# Reshaping an Antibody Interface on a Four Helix Bundle Protein, One Mutation at a Time

The target is a four helix bundle protein from Bacteroidota.

Target sequence: MKSHKDLDIYNLAFEYAVEVHKLTLKLPKYELYEQGSQVRRSSKSIKDNIIEGYGRKAYKNDFIKFLIYAYASLLECKSQLEMISQLYPDLEVESMIVKYDELGAKIYKFTNYVESNWKTNR

Starting antibody, heavy chain (H:) and light chain (L:), each numbered sequentially: VH: QVQLVQSGAEVKKPGSSVKVSCKASGGTFSNFDVIWVRQAPGQGLEWMGRIDFDTGTTNYAQKFQGRVTITADKSTTTAYMELSSLRSEDTAVYYCARTGFEGGSQIIGDWGQGTLVTVSS VL: DIQMTQSPSTLSASVGDRVTITCRASQSIRNVLAWYQQKPGKAPKLLIYKASSLYSGVPSRFSGSGSGTEFTLTISSLQPDDFATYYCQQLLLLPYTFGQGTKLEIK

Structure prediction before any mutation:
């Protein structure tokens, strides 16, 4: 790997954060700075934790730690989208929730791969 | 090196079911997905579905939804694919495969030998 | 579902030829594409992943290129062992669909 952009999970997290950002612009104005702000932050935190883990990947345990943080941010983001889905059913956010379920599985699988195959145990 | 060993060829009547097994030898399915792909005579590869071997979570191609069931047995390191309501069009070689990673990308690098299922009256 | 379309369906070539097989996706899959070789009676064998990365043990005469919706597999100097059927597959979104295949035959 030569760049964090070689990670499929990073590229998907980035793309989904862009989609969430655009989706929140369809919320009522006061939500832009309430639930919209929260889910924009959590969605971007996924890719930020992945890239921080990548920057520390020489140390296996640090890489794993930040991949776990990315997964936690993903759960937070999904929970916020589920709330928005309940309050604003016309926004059709369920497709994003499905995408995040798939991304969560990919992050989990990659974390287990790192745990089993990374040569540095620090 | 892991080898995926599938059950033997089967001949089935229309309307019946088939269950194909896929066992990992010299390796594991833990932390992997197992996928199933079929190939009718003279035709291309067709993705059928997958299972997360650890959680049991499945996804199926829409064409097979309602007829296919993919399961995992952790105690024997074996995955199964069952296809019901068989028709002559289901005559094919059925492959299992294991996902893995090469760098930061998921790959499908390990394949079973294939299982010929023939559906005839 | 993302549709994967290969061309040509059949390709006749001679040993030593440079051959190119193409694969088109119905929507962008970035570089999340694999190429496989399959010989009669055998399981598929991974050649290329991430559109252009050579899998371990695959001869350097094989190369892949492309991104987005357009991809190519190139064999720079065809060898007798290369007569087979070739498949592309997208691995971005479930279901992970295959192209219909390209049969490479001896001329």
């Amino acid at each position: 790997m030569k760049s964090h952009k070689d990670l499929d999970i990073y590229n998907l997290a980035f793309e989904y954060a862009v989609e969430v950002h655009k989706l929140t612009l369809k919320l009522p104005k006061y939500e832009l700075y309430e639930q919209g702000s929260q889910v924009r932050r959590s969605s971007k935190s996924i890719k930020d934790n992945i890239i921080e883990g990548y920057g520390r990947k020489a140390y296996k345990n640090d890489f794993i730690k930040f991949l776990i943080y990315a997964y936690a941010s993903l759960l937070e983001c999904k929970s916020q989208l589920e709330m928005i889905s309940q309050l604003y059913p016309d926004l059709e956010v369920e497709s994003m929730i499905v995408k995040y379920d798939e991304l969560g599985a990919k992050i989990y699988k990659f974390t287990n791969y790192v745990e089993s195959n990374w040569k540095t145990n620090r | 090196q892991v080898q995926l060993v599938q059950s033997g060829a089967e001949v089935k009547k229309p309307g019946s079911s088939v269950k194909v097994s896929c066992k990992a030898s010299g390796g594991t399915f833990s932390n992997f997905d197992v996928i199933w792909v079929r190939q009718a005579p003279g035709q291309g590869l067709e993705w059928m579905g997958r299972i997360d071997f650890d959680t049991g979570t499945t996804n199926y191609a829409q064409k097979f939804q309602g007829r296919v069931t993919i399961t995992a047995d952790k105690s024997t390191t074996t995955a199964y694919m069952e296809l019901s309501s068989l028709r002559s069009e289901d005559t094919a070689v059925y492959y299992c495969a294991r996902t893995g990673f090469e760098g930061g990308s998921q790959i499908i690098g390990d394949w079973g030998q294939g299982t010929l299922v023939t559906v005839s009256s | 579902d993302i549709q994967m379309t290969q061309s040509p369906s059949t390709l006749s070539a001679s040993v030593g030829d440079r051959v190119t097989i193409t694969c088109r996706a119905s929507q962008s899959i970035r570089n999340v594409l694999a190429w496989y070789q399959q010989k009669p009676g055998k399981a598929p064998k991974l050649l290329i992943y991430k559109a252009s990365s050579l899998y371990s043990g695959v001869p350097s005469r094989f190369s892949g290129s492309g991104s987005g919706t357009e991809f190519t597999l190139t064999i720079s100097s065809l060898q007798p062992d290369d007569f087979a059927t070739y498949y592309c597959q997208q691995l971005l979104l479930l279901p992970y669909t295959f192209g219909q295949g390209t049969k490479l035959e001896i001329k």

Everything below, structures and binding effects alike, comes from computation; none of it was measured.

## 1. H:D54Y

The mutation H:D54Y swaps a small acid in CDR-H2 for a large aromatic. The predicted change in binding is none, so the starting design stays the baseline. H:D54 has no steady contact with the target, and neither does H:Y54. Small shifts appear elsewhere: H:T55 now packs against target Y108, while L:Y96 loses its H-bond to target K106. The likely reason for the flat result is that this position sits too far out for its side chain to matter much.

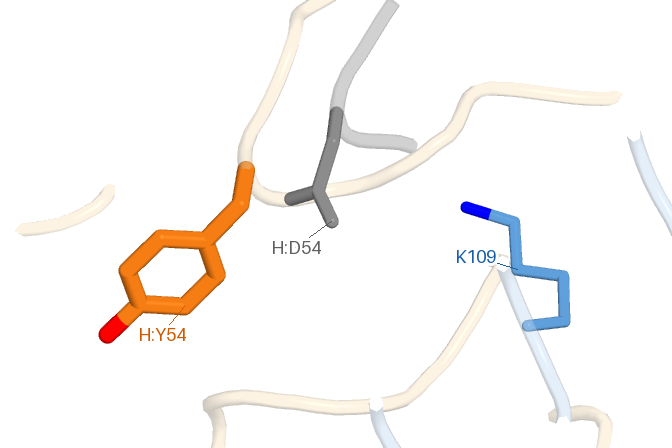
Close-up of H:D54Y near target K109, with the old side chain in gray, the new one in orange and the target's residues in blue. Here and below, any dashes link polar atoms that lie close in one sampled model; the text follows the consensus of the predictions, so the two can differ.

## 2. H:F101A

The mutation H:F101A cuts a large aromatic in CDR-H3 down to a methyl group. In this mutant, the interaction with the target is predicted to be greatly weakened, and the baseline stands. H:F101 packs against target K109, F110 and Y113. With alanine, the model can't settle on a trustworthy placement, so there are no new contacts to read. Alanine is probably too small to cover the two target aromatics.

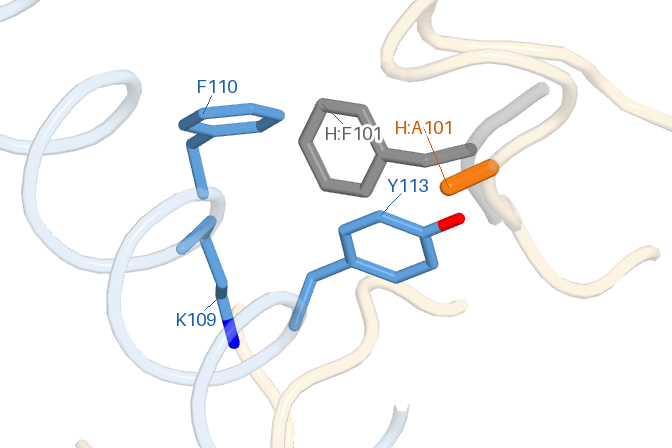
Close-up of H:F101A, laid onto the earlier design's pose, with target K109, F110 and Y113.

## 3. L:L92F

The mutation L:L92F replaces an aliphatic side chain in CDR-L3 with a bulkier aromatic ring. With it, the binder likely ranks below the baseline, which is kept. L:L92 packs against target L12. L:F92 still does, and reaches target E15 as well, while H:N31 picks up contacts with target K109. More contacts, then, but a worse prediction. Perhaps the larger ring fits poorly in a space that suits leucine, though the contacts alone don't show it.

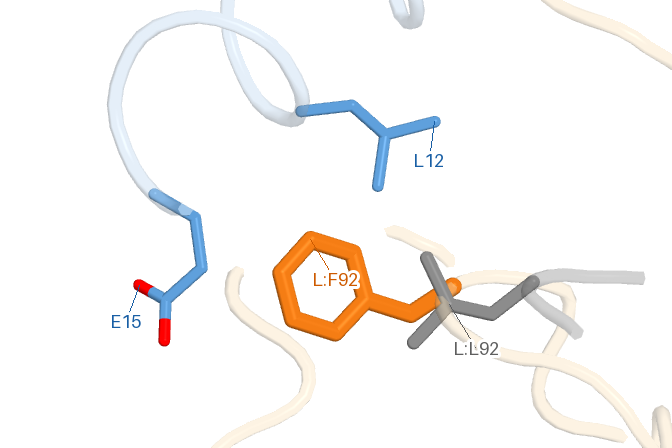
Close-up of L:L92F with target L12 and E15.

## 4. L:L94S

The mutation L:L94S trades a greasy side chain in CDR-L3 for a small polar one. Taken alone, this mutant may well bind the target more tightly than the baseline, by prediction, and it becomes the new baseline. L:L94 packs against target E102, whereas L:S94 makes only slight contact with it. Nearby, L:L93 now packs against E102, and the backbone of L:L91 H-bonds to target K106. Two H-bonds are lost, from H:N31 to target N112 and from L:Y96 to K106. A plausible reason for the gain is that serine is more at ease than leucine beside a charged glutamate.

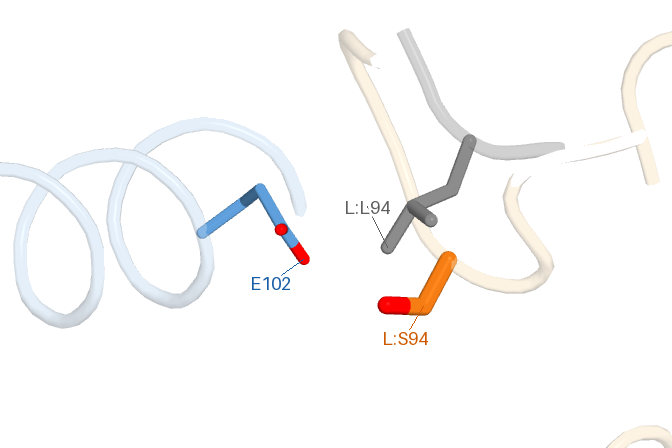
Close-up of L:L94S with target E102.

## 5. H:F101S

The mutation H:F101S puts a small polar side chain at the CDR-H3 position tried in trial 2. The predicted change in binding is a large decrease, and the baseline is unchanged. H:F101 still packs against target K109, F110 and Y113 here, and once more the mutant yields no pose reliable enough to interpret. Serine's hydroxyl doesn't appear to make up for the lost bulk.

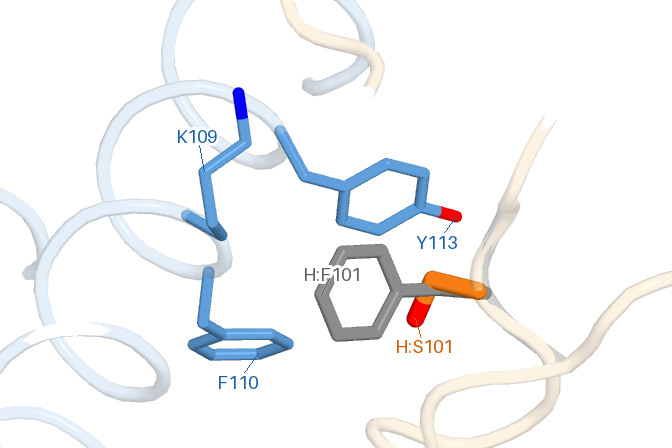
Close-up of H:F101S, laid onto the earlier design's pose, with target K109, F110 and Y113.

## 6. L:N31D

The mutation L:N31D turns a neutral CDR-L1 side chain into an acid of nearly the same size. In this mutant, the interaction with the target is predicted to be strengthened, and the mutant becomes the baseline. L:N31 has no steady contact with the target. L:D31 lies close to target D8, a like charge that should count against it. However, L:K50 in CDR-L2 now forms a salt bridge with D8 and packs against target D6. That new lysine contact may outweigh the repulsion.

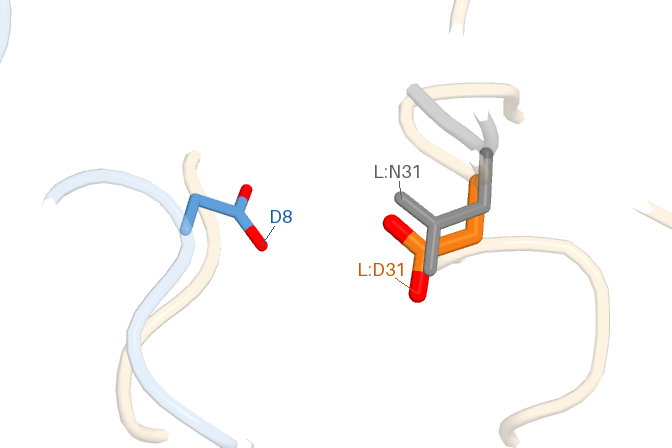
Close-up of L:N31D with target D8.

## 7. L:Y96W

The mutation L:Y96W exchanges one CDR-L3 aromatic for a larger one. With it, the binder likely ranks above the baseline, so L:W96 is carried forward. In the baseline, L:Y96 H-bonds to target E102 and packs against it. L:W96 loses that H-bond and only grazes E102 and K106. The listed contacts don't explain the predicted gain; tryptophan's larger surface may help in a way they don't capture.

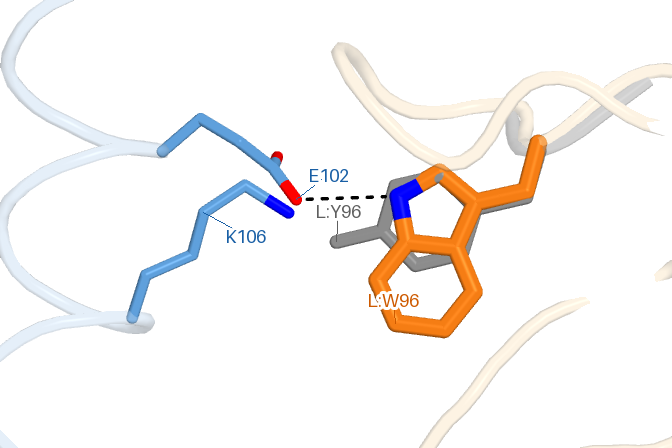
Close-up of L:Y96W with target E102 and K106.

## 8. L:L93V

The mutation L:L93V shortens an aliphatic side chain in CDR-L3. Taken alone, this mutant may well bind the target far less tightly than the baseline, according to the model, and it is dropped. L:L93 packs against target K99 and E102. L:V93 loses K99 and keeps only a light touch on E102. Valine is probably too short to reach what leucine covers.

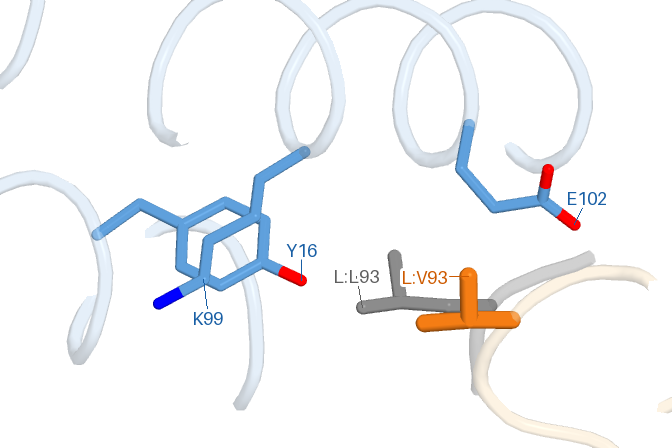
Close-up of L:L93V with target Y16, K99 and E102.

## 9. H:N31Q

The mutation H:N31Q lengthens a CDR-H1 amide by one carbon. The predicted change in binding is none, and the baseline stays. H:N31 packs against target N112 and H-bonds to target S116. H:Q31 keeps the S116 H-bond, gives up the packing on N112, and gains an H-bond from its backbone to target K109. Since both side chains end in the same amide, an even trade is unsurprising.

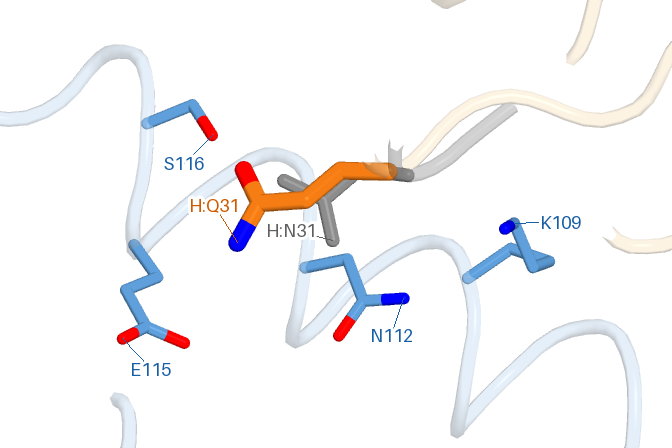
Close-up of H:N31Q with target K109, N112, E115 and S116.

## 10. H:S105R

The mutation H:S105R places a long, positively charged side chain where CDR-H3 has a small polar one. In this mutant, the interaction with the target is predicted to be greatly weakened, and the baseline holds. H:S105 H-bonds to target D8. An arginine might be expected to suit that acid, yet the model finds no dependable pose for the mutant. The side chain may simply be too big for the space serine occupies.

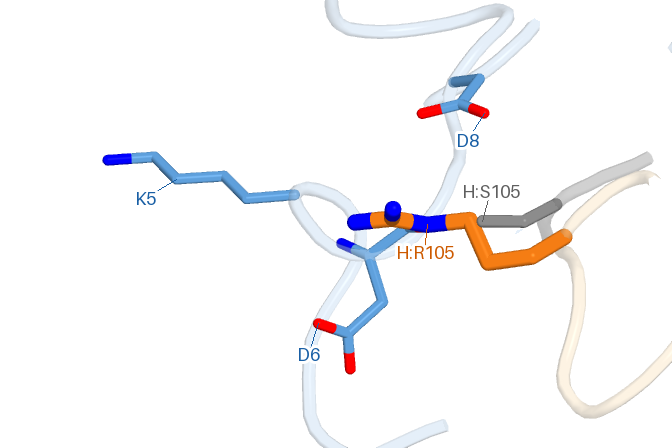
Close-up of H:S105R with target K5, D6 and D8.

## 11. L:V32K

The mutation L:V32K swaps a small aliphatic side chain in CDR-L1 for a long, charged one. With it, the binder likely ranks far below the baseline, which remains in place. L:V32 just brushes target D8. L:K32 forms a salt bridge with D8 and packs against D8 and L12, but L:K50 loses its own salt bridge with D8 and its packing on D6. One lysine seems to displace the other, though that trade alone doesn't account for so large a drop.

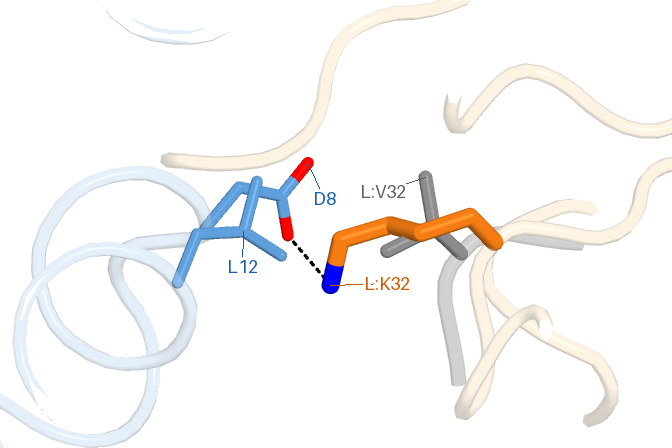
Close-up of L:V32K with target D8 and L12.

## 12. L:V32I

The mutation L:V32I adds a single carbon at the same CDR-L1 position. Taken alone, this mutant may well bind the target more tightly than the baseline, the model suggests, and it becomes the new baseline. Where L:V32 makes only faint contact with target D8, L:I32 packs against both D8 and L12. The extra carbon likely improves the greasy contact with L12 without adding charge.

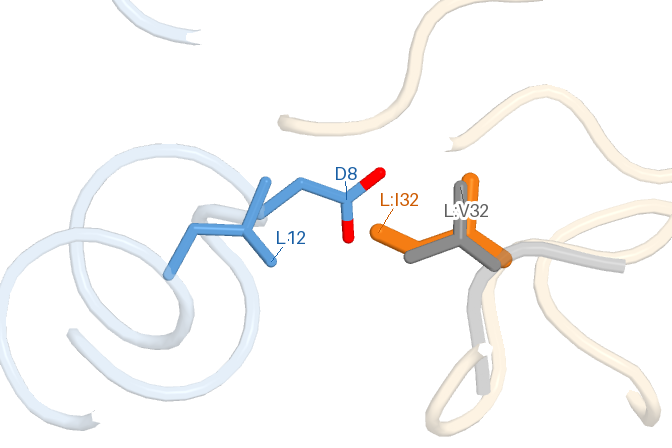
Close-up of L:V32I with target D8 and L12.

## 13. L:I32F

The mutation L:I32F goes larger still, to an aromatic ring. The predicted change in binding is a decrease, so L:I32 is retained. L:I32 packs against target D8 and L12; L:F32 keeps both and adds K106, while the backbone of L:L92 gains an H-bond to K106. The contact list grows but the prediction worsens, perhaps because the ring is too bulky here.

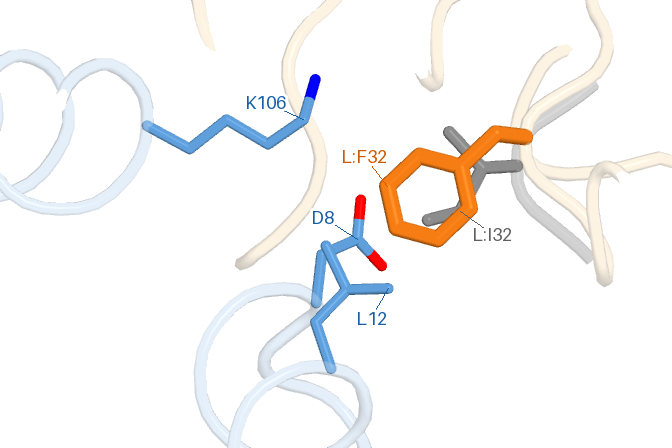
Close-up of L:I32F with target D8, L12 and K106.

## 14. H:N59T

The mutation H:N59T replaces an amide in CDR-H2 with a smaller hydroxyl side chain. In this mutant, the interaction with the target is predicted to be preserved, and the baseline doesn't change. H:N59 has only marginal contact with target E102, and H:T59 has no steady contact at all. With so little at stake, the position probably lies at the edge of the interface.

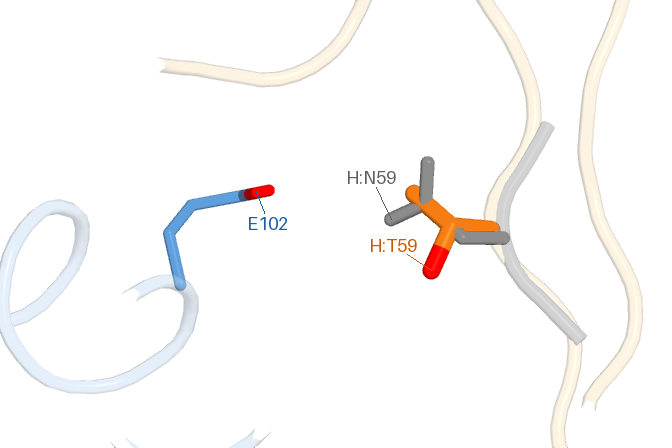
Close-up of H:N59T with target E102.

## 15. H:F101E

The mutation H:F101E puts an acid at the CDR-H3 position already tried as alanine and serine. With it, the binder likely ranks alongside the baseline, which is kept. H:F101 packs against target K109, F110 and Y113. H:E101 gives up K109 but still packs against F110 and Y113. Elsewhere, H:Q106 H-bonds to target K106, and the side chain of L:K50 H-bonds to the backbone of target D6. Glutamate is probably long enough to hold on to the two aromatics, as alanine and serine are not.

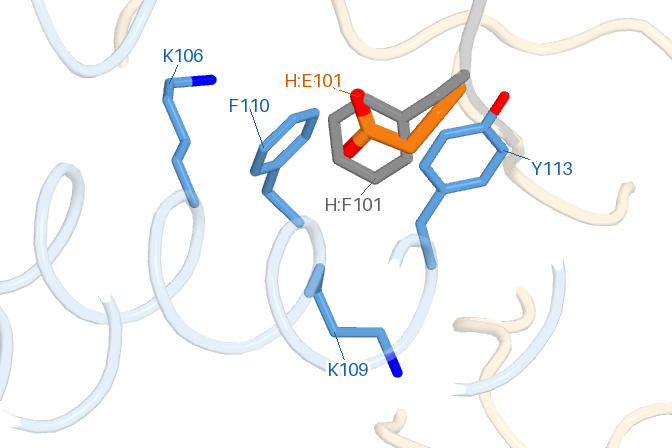
Close-up of H:F101E with target K106, K109, F110 and Y113.

## 16. L:L92M

The mutation L:L92M swaps leucine in CDR-L3 for a more flexible side chain of similar size. Taken alone, this mutant may well bind the target as tightly as the baseline, on the model's estimate, and the baseline stays. Both L:L92 and L:M92 pack against target L12. Similar bulk and greasiness probably make them interchangeable here.

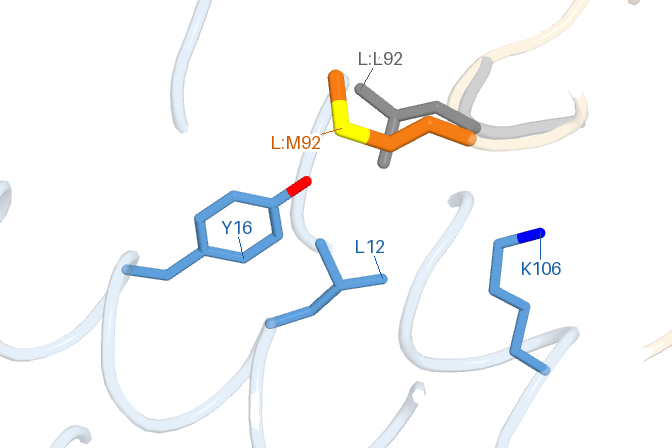
Close-up of L:L92M with target L12, Y16 and K106.

## The final design

The overall best is the baseline left standing: the starting antibody plus L:L94S, L:N31D, L:Y96W and L:V32I. It is predicted to bind far better than the start.

Final antibody: VH: QVQLVQSGAEVKKPGSSVKVSCKASGGTFSNFDVIWVRQAPGQGLEWMGRIDFDTGTTNYAQKFQGRVTITADKSTTTAYMELSSLRSEDTAVYYCARTGFEGGSQIIGDWGQGTLVTVSS VL: DIQMTQSPSTLSASVGDRVTITCRASQSIRDILAWYQQKPGKAPKLLIYKASSLYSGVPSRFSGSGSGTEFTLTISSLQPDDFATYYCQQLLLSPWTFGQGTKLEIK

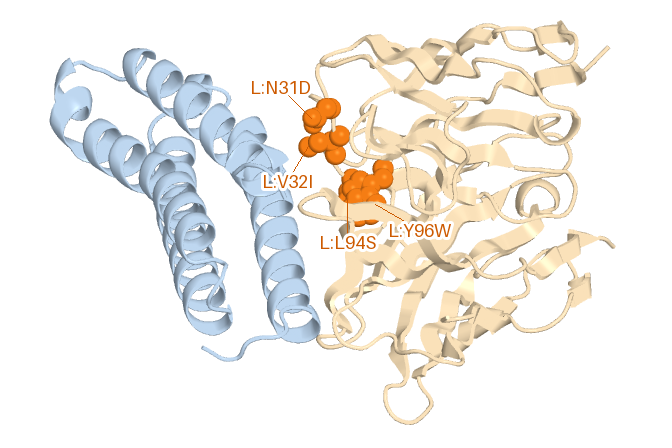
The whole final complex, with the target in pale blue, the binder in pale orange and the side chains that differ from the start as orange spheres.

## What this target wants from a binder

The predictions favor a heavy chain that covers target F110 and Y113 from position 101. Phenylalanine and glutamate score alike there, while alanine and serine fall far behind, so reach seems to matter more than aromaticity. Nearby, H:D33 and H:D52 form salt bridges with target K109, a sensible use of acids that was never tested by mutation. H:S105, beside target D8, is best left small; arginine fares badly.

On the light chain, target L12 favors mid-sized greasy partners: leucine or methionine at 92, and isoleucine at 32. Phenylalanine is worse at both positions, and lysine at 32 far worse. L:L93 should keep its length, since valine costs a lot. Next to target E102, serine beats leucine at 94. Tryptophan beats tyrosine at 96, for reasons the contacts leave open. Aspartate at L:31 helps despite its closeness to D8, possibly because L:K50 bridges to that acid.

The main things to avoid are trimming the side chains that do the packing, and judging a mutation by its number of contacts: several mutants gain contacts and still look worse. H:54 and H:59 tolerated the one change tried at each, so they look like less promising places to seek improvement.